Engineer: Let's put the two sequences down first. The target is DNA polymerase III PolC-type from Flavonifractor plautii, possibly just one domain of it: MTTLEVCYEFYLRGFHFDTISIYESEATKFKVTENGLLPPFTAVHGLGETAAIDTVEKRKKKTFISIEEFSMCCNKLSKTHIEQLKKLGAFAGMAETSQITLF
The binder is an antibody Fv, heavy chain then light chain, and this is the starting reference: VH: EVQLVESGGGLVQPGGSLRLSCATSGYDFDLYAMHWVRQAPGKGLEWVASIKVHIEKTNYNQRFKGRFTISLDKSKRTAYLQMNSLRAEDTAVYYCASSLHRYFLYWGQGTLVTVSS VL: DIQMTQSPSSLSASVGDRVTITCRASQSGSENLNRFLHWYQQKPGKAPKVLISYIASRQSGVPSRFSGSGSGTDFTLTISSLQPEDFATYYCQHSYNGLNTFGQGTKVEIK

Predicted complex (target, then binder):
Amino acid sequence: MTTLEVCYEFYLRGFHFDTISIYESEATKFKVTENGLLPPFTAVHGLGETAAIDTVEKRKKKTFISIEEFSMCCNKLSKTHIEQLKKLGAFAGMAETSQITLF
Amino acid sequence: EVQLVESGGGLVQPGGSLRLSCATSGYDFDLYAMHWVRQAPGKGLEWVASIKVHIEKTNYNQRFKGRFTISLDKSKRTAYLQMNSLRAEDTAVYYCASSLHRYFLYWGQGTLVTVSS
Amino acid sequence: DIQMTQSPSSLSASVGDRVTITCRASQSGSENLNRFLHWYQQKPGKAPKVLISYIASRQSGVPSRFSGSGSGTDFTLTISSLQPEDFATYYCQHSYNGLNTFGQGTKVEIK
């Protein structure tokens, strides 16, 4: 069952979806929140269970300063996965890099 | 460019009613929750209410439930705050704000509500 | 019901000083709640602006001199070298079960 088919089935049953989050989404399972069903990392197309589990384990150990730091720490996520997460709103205005170059 | 623009503030007598509007543009309105946050003169920020746009689920600060109602017009990308039974302590600047992940990413400039005889 | 208490209520500092503002929650949250602490800056006559989300995640355009830390019930915003544009009021904010709570604010003034 594709991610789209799962979302459509839940919608027909009266469920609503929350926005995927780098800090709150589980690896493989939907989570009930006050804003609806929170999608897991595996709901992202092409993002496998191994990469999702690794991401959740890495985030338990630290809070990320920037998208760059997240990408470097969660190194089983591809550049394409990072771009998909951005488009899905997972970073929500988070800084791209950890440092602004000063001159 | 993201813009949130409040309107509808003004002077109102105690016991009166007022409806605030927050017109939005420049972002995906349906992904966000809309909030009202107020600030009495010289005081801190106080969260009033929220509505998650896509599902229209509301949450209220208990201090305001029953008197204040948040609502949407999705076709206009606009949120509203209906305020009834206004009191002097409701005098404040009322901001609208948008959140995606439990923090207020975008803010309007605020509209002043003065409740006075 | 989670209340957020900031300290100090105000402080005076000079350009170049290291400034530390704390925010304490009335009770610790679950695993997810520990990360729902955010920091805002507000200049006079202006709307608030988010600086830090989820304890330590810096928002786009926020200088690296701003950092956040903390766990459990105790959270800190640090400005490593205060600049003239940093004189403002700072708020922490927590979100729990769809409810939002701000600290009472910390005013940072020029000495």
């Amino acid at each position: 069952m594709t991610t789209l088919e799962v979302c459509y089935e839940f919608y027909l049953r009266g469920f609503h979806f929350d926005t995927i989050s780098i800090y709150e989404s589980e690896a493989t399972k939907f989570k009930v929140t006050e804003n609806g069903l929170l999608p897991p990392f595996t709901a992202v197309h092409g993002l496998g269970e191994t990469a999702a589990i690794d991401t959740v384990e890495k985030r338990k150990k630290k809070t990320f300063i920037s998208i760059e730091e997240f990408s470097m720490c969660c190194n089983k996520l591809s550049k394409t996965h990072i771009e998909q997460l951005k488009k899905l709103g997972a970073f929500a205005g988070m800084a791209e890099t950890s440092q602004i170059t000063l001159f | 460019e993201v813009q949130l623009v409040e309107s509808g503030g003004g002077l109102v007598q105690p016991g009166g009613s007022l409806r605030l509007s927050c017109a939005t543009s420049g972002y995906d309105f349906d992904l966000y929750a809309m909030h009202w946050v107020r600030q009495a003169p010289g005081k801190g920020l106080e969260w009033v209410a929220s509505i998650k746009v896509h599902i229209e689920k509301t949450n209220y600060n208990q201090r305001f439930k029953g008197r204040f109602t948040i609502s949407l017009d999705k076709s206009k990308r606009t949120a509203y705050l209906q305020m009834n039974s206004l009191r002097a302590e409701d005098t404040a600047v009322y901001y609208c704000a948008s959140s995606l992940h439990r923090y207020f990413l975008y803010w309007g400039q605020g509209t002043l509500v003065t409740v006075s005889s | 019901d989670i209340q957020m208490t900031q300290s100090p209520s105000s402080l005076s500092a000079s350009v170049g000083d290291r400034v530390t503002i704390t925010c304490r929650a009335s009770q610790s949250g679950s695993e997810n709640l520990n990360r729902f602490l955010h920091w805002y800056q507000q200049k006079p006559g202006k709307a608030p602006k988010v600086l830090i989300s989820y304890i330590a995640s810096r928002q786009s355009g926020v200088p690296s001199r701003f950092s956040g830390s903390g766990s459990g019930t105790d959270f800190t915003l640090t400005i490593s070298s205060l600049q003239p544009e940093d004189f403002a009021t700072y708020y922490c904010q927590h979100s729990y079960n769809g409810l939002n709570t701000f600290g009472q604010g910390t005013k940072v003034e020029i000495k």

Analyst: Residues are counted sequentially along each chain. The structures and every verdict on binding here come from computed interface scores, not from experiments, so whether any of these designs really binds is unknown.

Engineer: What does the site look like?

Analyst: Mostly target loops, with a short helical stretch at Arg59 to Lys61. One loop runs from Gly14 to Glu24, another holds Glu34 and Asn35, a third covers Lys62 to Ile65, and the last spans Gly89 to Ile100. In the starting model, the heavy chain covers His16, Thr19, Glu34 and the Gly89 to Gly93 stretch, while the light chain covers Tyr23, Phe64, Ile65 and Met94.

Engineer: Start with heavy CDR-H1. Would the variant with glutamine in place of Leu31 be a stronger or a weaker candidate for binding the target?

Analyst: Stronger, by prediction, so it becomes the reference. Leu31 only grazes target Thr19, whereas Gln31 hydrogen-bonds to it. A polar side chain probably suits that polar neighbor better. Heavy Lys52 also gains a salt bridge with target Asp18, though a few contacts elsewhere are lost, including the hydrogen bond from heavy Lys57 to the backbone of Glu34.

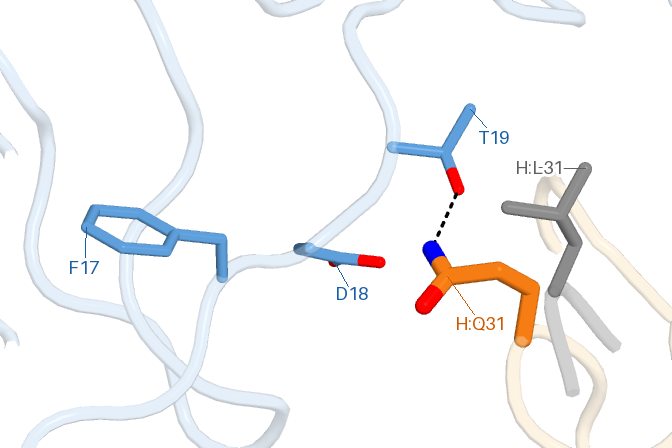
Glutamine in place of heavy Leu31, near target Phe17, Asp18 and Thr19; the old side chain is gray, the new one orange and the target's residues blue. In every panel, a dashed line is a polar contact in that particular model; some don't hold up in repeat predictions, and the text doesn't count them.

Engineer: What's the binding verdict on tyrosine in place of heavy Lys57, in CDR-H2?

Analyst: Unfavorable: weaker predicted binding, so the reference stays. Both side chains make only slight contact with target Glu34, so the contacts alone don't explain the drop. A likely factor is charge: lysine is positive beside an acidic residue, and tyrosine is neutral.

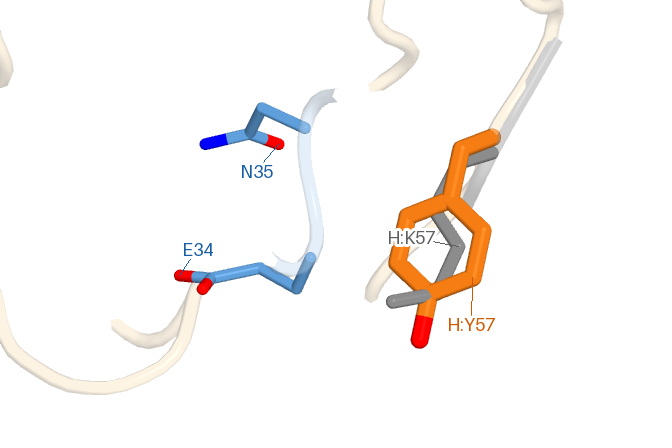
Tyrosine in place of heavy Lys57, with target Glu34 and Asn35.

Engineer: Tighter or looser binding after glutamate replaces heavy Leu100, in CDR-H3?

Analyst: Much looser, according to the prediction, and the reference is unchanged. Leu100 sits against target Thr19 and Gly89. The model can't place Glu100 reliably, so it offers no dependable replacement contacts. Putting a charge where a nonpolar side chain was nestled is the probable problem.

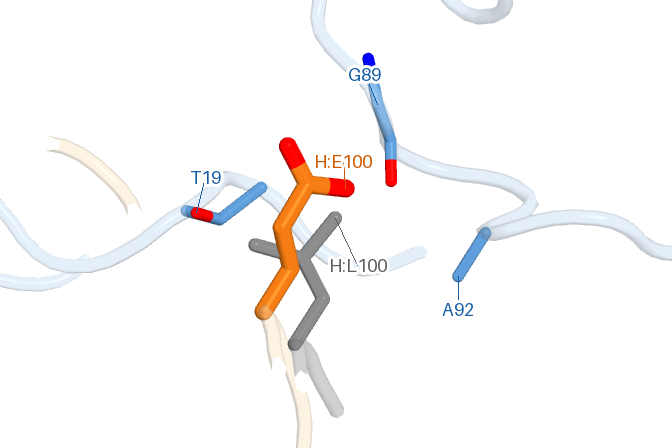
Glutamate in place of heavy Leu100, with target Thr19, Gly89 and Ala92.

Engineer: Over to the light chain, CDR-L3. Would aspartate in place of Asn97 make a stronger or a weaker candidate?

Analyst: Neither; the two are predicted to be about equivalent, and the reference is kept. Asn97 touches target Glu34 only lightly, and Asp97 does the same. One might expect a second negative charge near Glu34 to hurt, but the contact is perhaps too slight for it to matter.

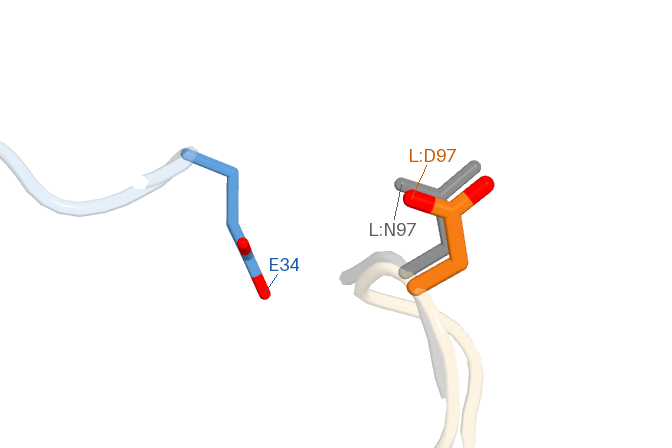
Aspartate in place of light Asn97, with target Glu34.

Engineer: And the verdict on phenylalanine in place of light Gln59, in CDR-L2?

Analyst: Strongly unfavorable: far weaker predicted binding, so this mutation is dropped. Gln59 lies loosely along target Ala92 to Ala95. Phe59 has no trustworthy placement in the model, which suggests that a bulky aromatic ring is hard to accommodate here.

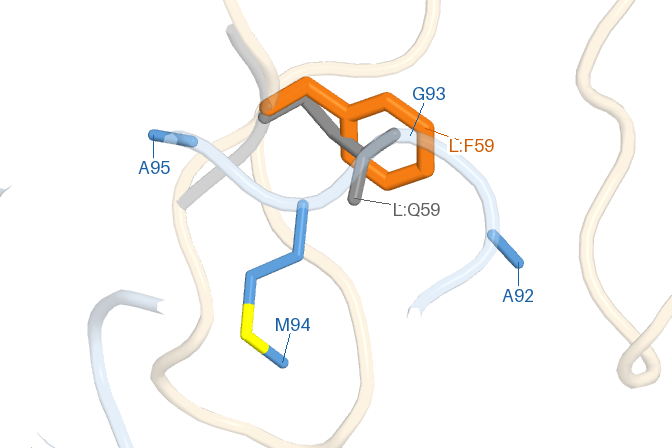
Phenylalanine in place of light Gln59, with target Ala92, Gly93, Met94 and Ala95.

Engineer: Back to CDR-H2. Does binding get tighter or looser with glutamine in place of heavy Ile55?

Analyst: Looser, the prediction says, and the reference holds. Ile55 rests against both target His16 and Asn35; Gln55 keeps the His16 contact but loses the one with Asn35. Swapping a nonpolar side chain for a polar one seems to cost contact without adding a hydrogen bond.

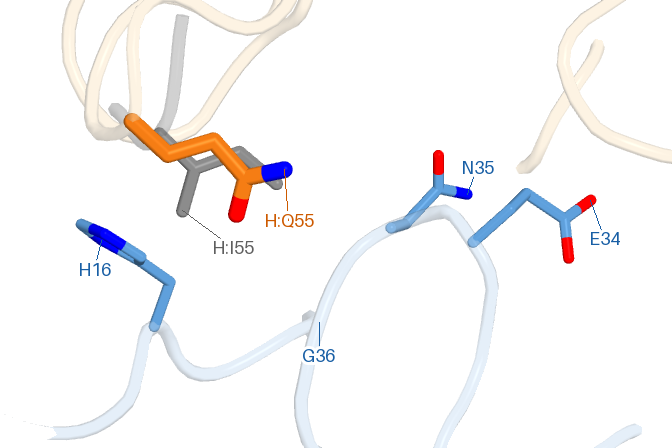
Glutamine in place of heavy Ile55, with target His16, Glu34, Asn35 and Gly36.

Engineer: Heavy Leu100 again, this time with serine. A stronger or a weaker candidate?

Analyst: Much weaker, as modelled, so Leu100 remains in the reference. Ser100 just brushes target Thr19 and loses the contact with Gly89. Nearby, heavy His101 trades its hydrogen bond to the backbone of Gly89 for one to the backbone of Ile20. The small, polar serine probably leaves too little nonpolar contact.

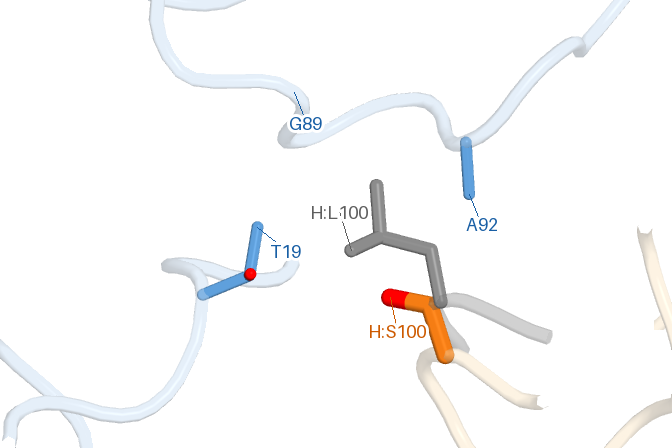
Serine in place of heavy Leu100, with target Thr19, Gly89 and Ala92.

Engineer: What's the verdict on asparagine at that same position, replacing Leu100?

Analyst: Unfavorable again, with far weaker binding predicted, and the reference stands. Asn100 comes near target Asp18, Thr19, Gly89 and Ala92 but touches them all weakly. Contacts gained elsewhere, such as heavy Tyr103 against Ala92, don't make up for it. Asparagine is larger than serine, so lost nonpolar character looks like the common thread.

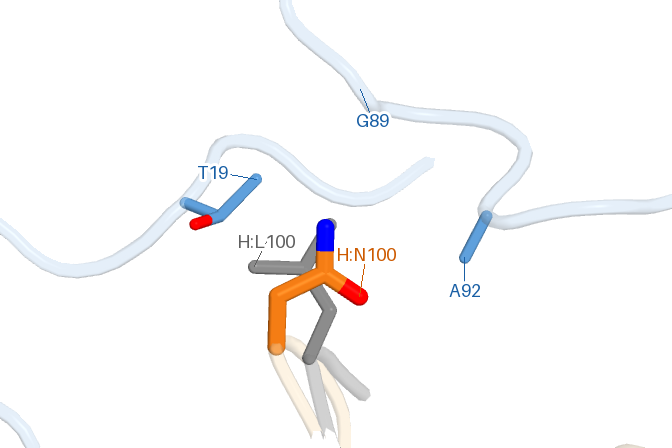
Asparagine in place of heavy Leu100, with target Thr19, Gly89 and Ala92.

Engineer: Tighter or looser after phenylalanine replaces heavy His54, in CDR-H2?

Analyst: Neither, really: predicted binding is about the same, and the reference is retained. His54 leans on target His16, and Phe54 does too. Leu100 gains contact with Ala92 while Lys52 loses its salt bridge with Asp18, and those changes may roughly offset each other.

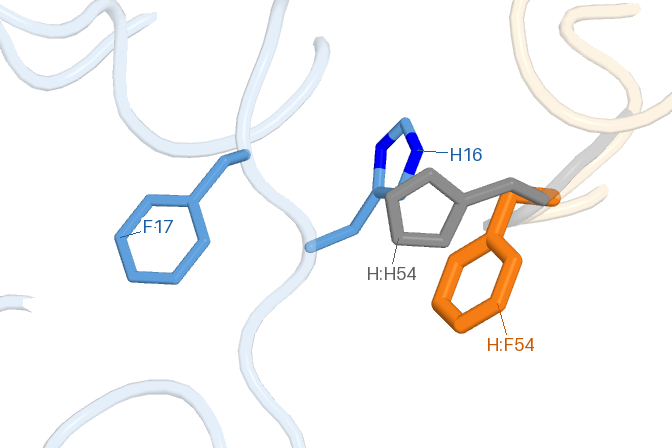
Phenylalanine in place of heavy His54, with target His16 and Phe17.

Engineer: Would leucine in place of light Ser57, in CDR-L2, give a stronger or a weaker candidate?

Analyst: Weaker, by prediction, so Ser57 stays in the reference. Its side chain hydrogen-bonds to target Tyr23 and to the backbone of Phe64, and it also touches Met94. Leu57 gains broader contact with Phe64, Ile65 and Ser66, plus a backbone-to-backbone hydrogen bond with Phe64, but its nonpolar side chain can't make serine's hydrogen bonds. That loss probably outweighs the added contact.

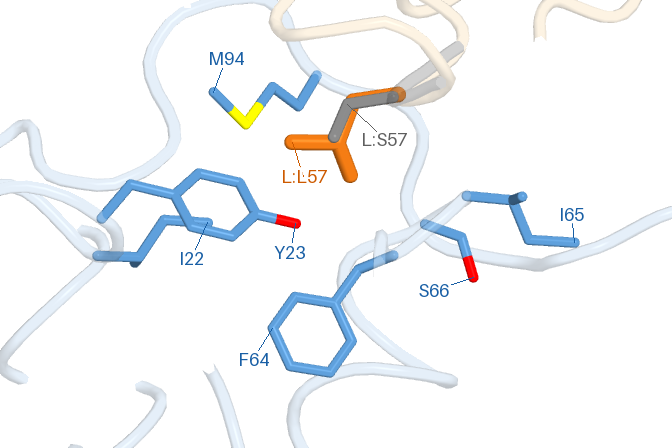
Leucine in place of light Ser57, with target Ile22, Tyr23, Phe64, Ile65, Ser66 and Met94.

Engineer: Return to heavy position 31. What's the verdict on tyrosine in place of Gln31?

Analyst: Unfavorable: weaker binding is predicted, and the reference keeps Gln31. The glutamine's hydrogen bond to target Thr19 disappears, and Tyr31 makes no lasting contact with the target. Tyrosine can hydrogen-bond in principle, but its larger aromatic side chain doesn't seem to suit this spot.

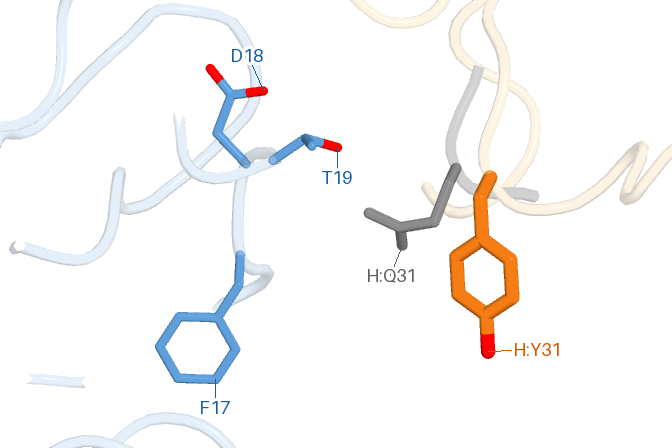
Tyrosine in place of heavy Gln31, with target Phe17, Asp18 and Thr19.

Engineer: Tighter or looser with serine in place of light Ala56, in CDR-L2?

Analyst: Tighter, the prediction says, and this variant is the new reference. Ala56 only skims target Thr63, Phe64 and Ile65. Ser56 hydrogen-bonds to Thr63, which alanine's side chain can't do, and that is the likely gain. It comes despite heavy His101 losing its contact with Ala92.

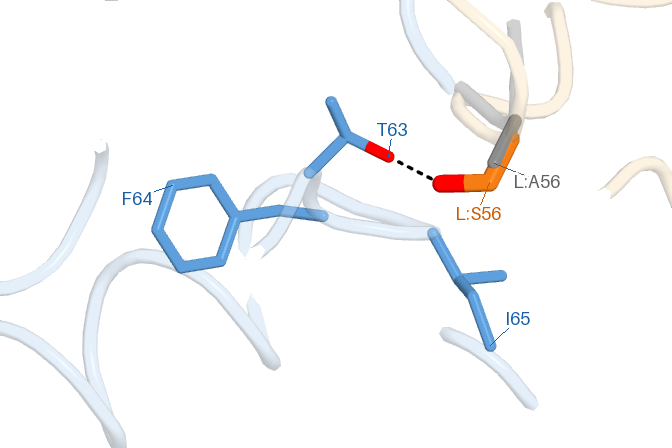
Serine in place of light Ala56, with target Thr63, Phe64 and Ile65.

Engineer: Next, three mutations together: threonine in place of heavy Met34, alanine in place of heavy His54, and leucine in place of light Gln59. Is that a stronger or a weaker candidate?

Analyst: Stronger, as predicted, so all three carry forward in the new reference. Neither Met34 nor Thr34 has a steady target contact. Ala54 still touches target His16, as His54 did. Leu59 settles against Gly93, where Gln59 made only loose contact. Heavy Leu100 and His101 also reach Ala92, and light Arg35 reaches Lys60. The mutations were never separated, so none can claim the gain.

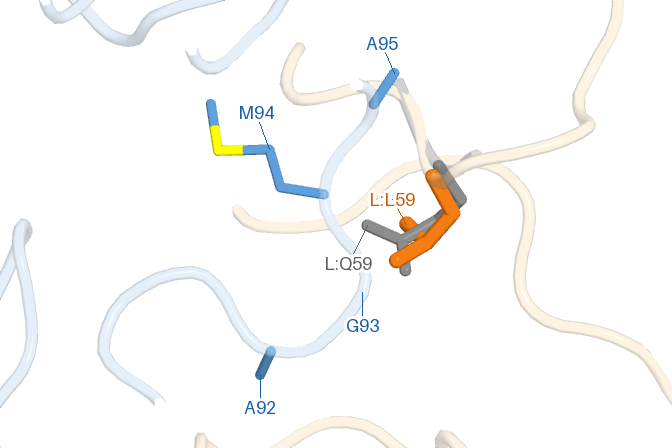
Leucine in place of light Gln59, with target Ala92, Gly93, Met94 and Ala95.

Engineer: And the verdict on another set of three: glutamate in place of heavy Gln31, phenylalanine in place of heavy Tyr103, and glutamine in place of light Leu59?

Analyst: Strongly unfavorable: far weaker binding is predicted, and the reference is untouched. Glu31 loses Gln31's hydrogen bonds to target Thr19 and the backbone of Phe17. Phe103 touches Ala92 but can't make Tyr103's hydrogen bond to that residue's backbone. Gln59 gives up the Gly93 contact for a hydrogen bond to the backbone of Ala92. The salt bridge between Lys52 and Asp18 goes too. Lost polar contacts probably contribute, but the blame can't be divided among the three.

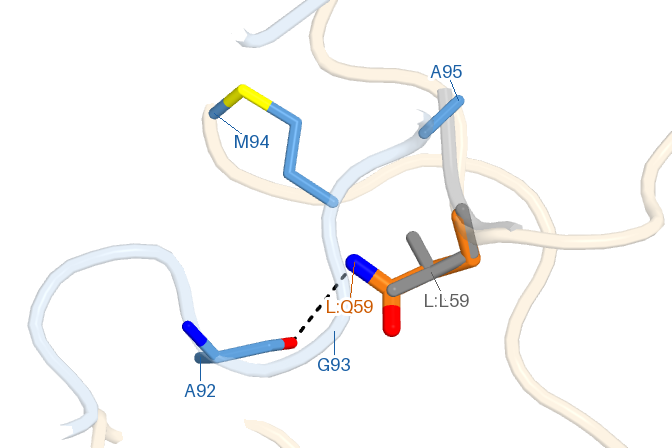
Glutamine in place of light Leu59, with target Ala92, Gly93, Met94 and Ala95.

Engineer: Tighter or looser after lysine replaces heavy Ala33, in CDR-H1?

Analyst: Tighter, by prediction, and it becomes the reference. Ala33 has no steady contact with the target. Lys33 forms a salt bridge with target Glu34 and a hydrogen bond to Asn35. Placing a positive charge beside an acidic residue is the likely benefit, even though His101 loses its contact with Ala92.

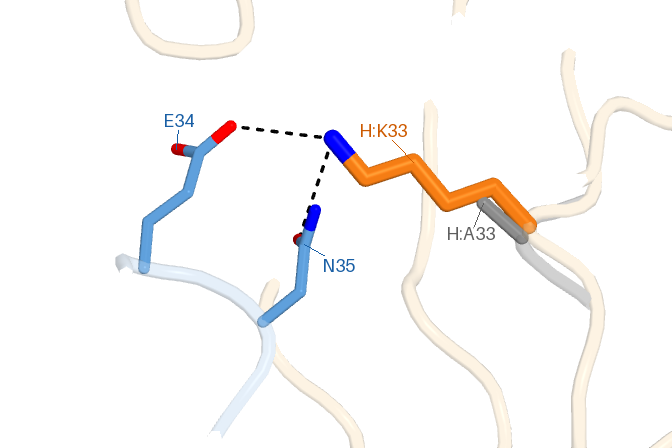
Lysine in place of heavy Ala33, with target Glu34 and Asn35.

Engineer: Which design is best overall, and how does it compare with the start?

Analyst: This last reference is the best, with far stronger predicted binding than the starting design. It carries heavy Gln31, Lys33, Thr34 and Ala54, and light Ser56 and Leu59: VH: EVQLVESGGGLVQPGGSLRLSCATSGYDFDQYKTHWVRQAPGKGLEWVASIKVAIEKTNYNQRFKGRFTISLDKSKRTAYLQMNSLRAEDTAVYYCASSLHRYFLYWGQGTLVTVSS VL: DIQMTQSPSSLSASVGDRVTITCRASQSGSENLNRFLHWYQQKPGKAPKVLISYISSRLSGVPSRFSGSGSGTDFTLTISSLQPEDFATYYCQHSYNGLNTFGQGTKVEIK

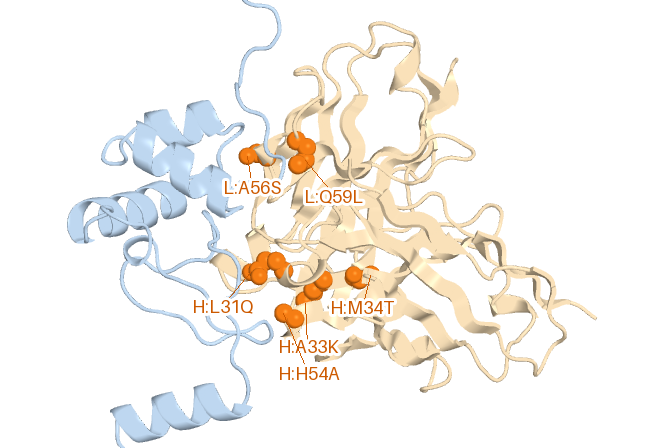
The whole final complex, with the target pale blue, the binder pale orange, and the side chains that differ from the start shown as orange spheres.

Engineer: So what does this target want from a binder?

Analyst: The predictions favor a nonpolar side chain at heavy position 100, against Thr19, Gly89 and Ala92. Leucine serves there, while glutamate, serine and asparagine all fare far worse. Heavy position 55 also favors nonpolar isoleucine over glutamine, beside His16 and Asn35.

Around acidic Glu34, positive charge looks useful: lysine at heavy 33 helps, and replacing Lys57 with tyrosine hurts. In the final model both lysines form salt bridges with Glu34, and Lys52 forms one with Asp18.

Small or medium polar side chains suit the spots where they can hydrogen-bond. Glutamine at heavy 31 reaches Thr19 and is preferred to leucine and tyrosine. Serine at light 56 reaches Thr63, and serine at light 57 reaches Tyr23 and the backbone of Phe64.

Some positions are less settled. Light 59 should avoid phenylalanine; leucine looks promising, but it was only tested alongside other mutations. Keeping Tyr103 is prudent for the same reason, since its replacement was never tested alone. Heavy 54 seems tolerant, with histidine and phenylalanine about equal and alanine present in the best design. Light 97 barely distinguishes asparagine from aspartate.

Above all, avoid trading a well-placed hydrogen bond or nonpolar contact for sheer bulk: more contact does not always mean better predicted binding.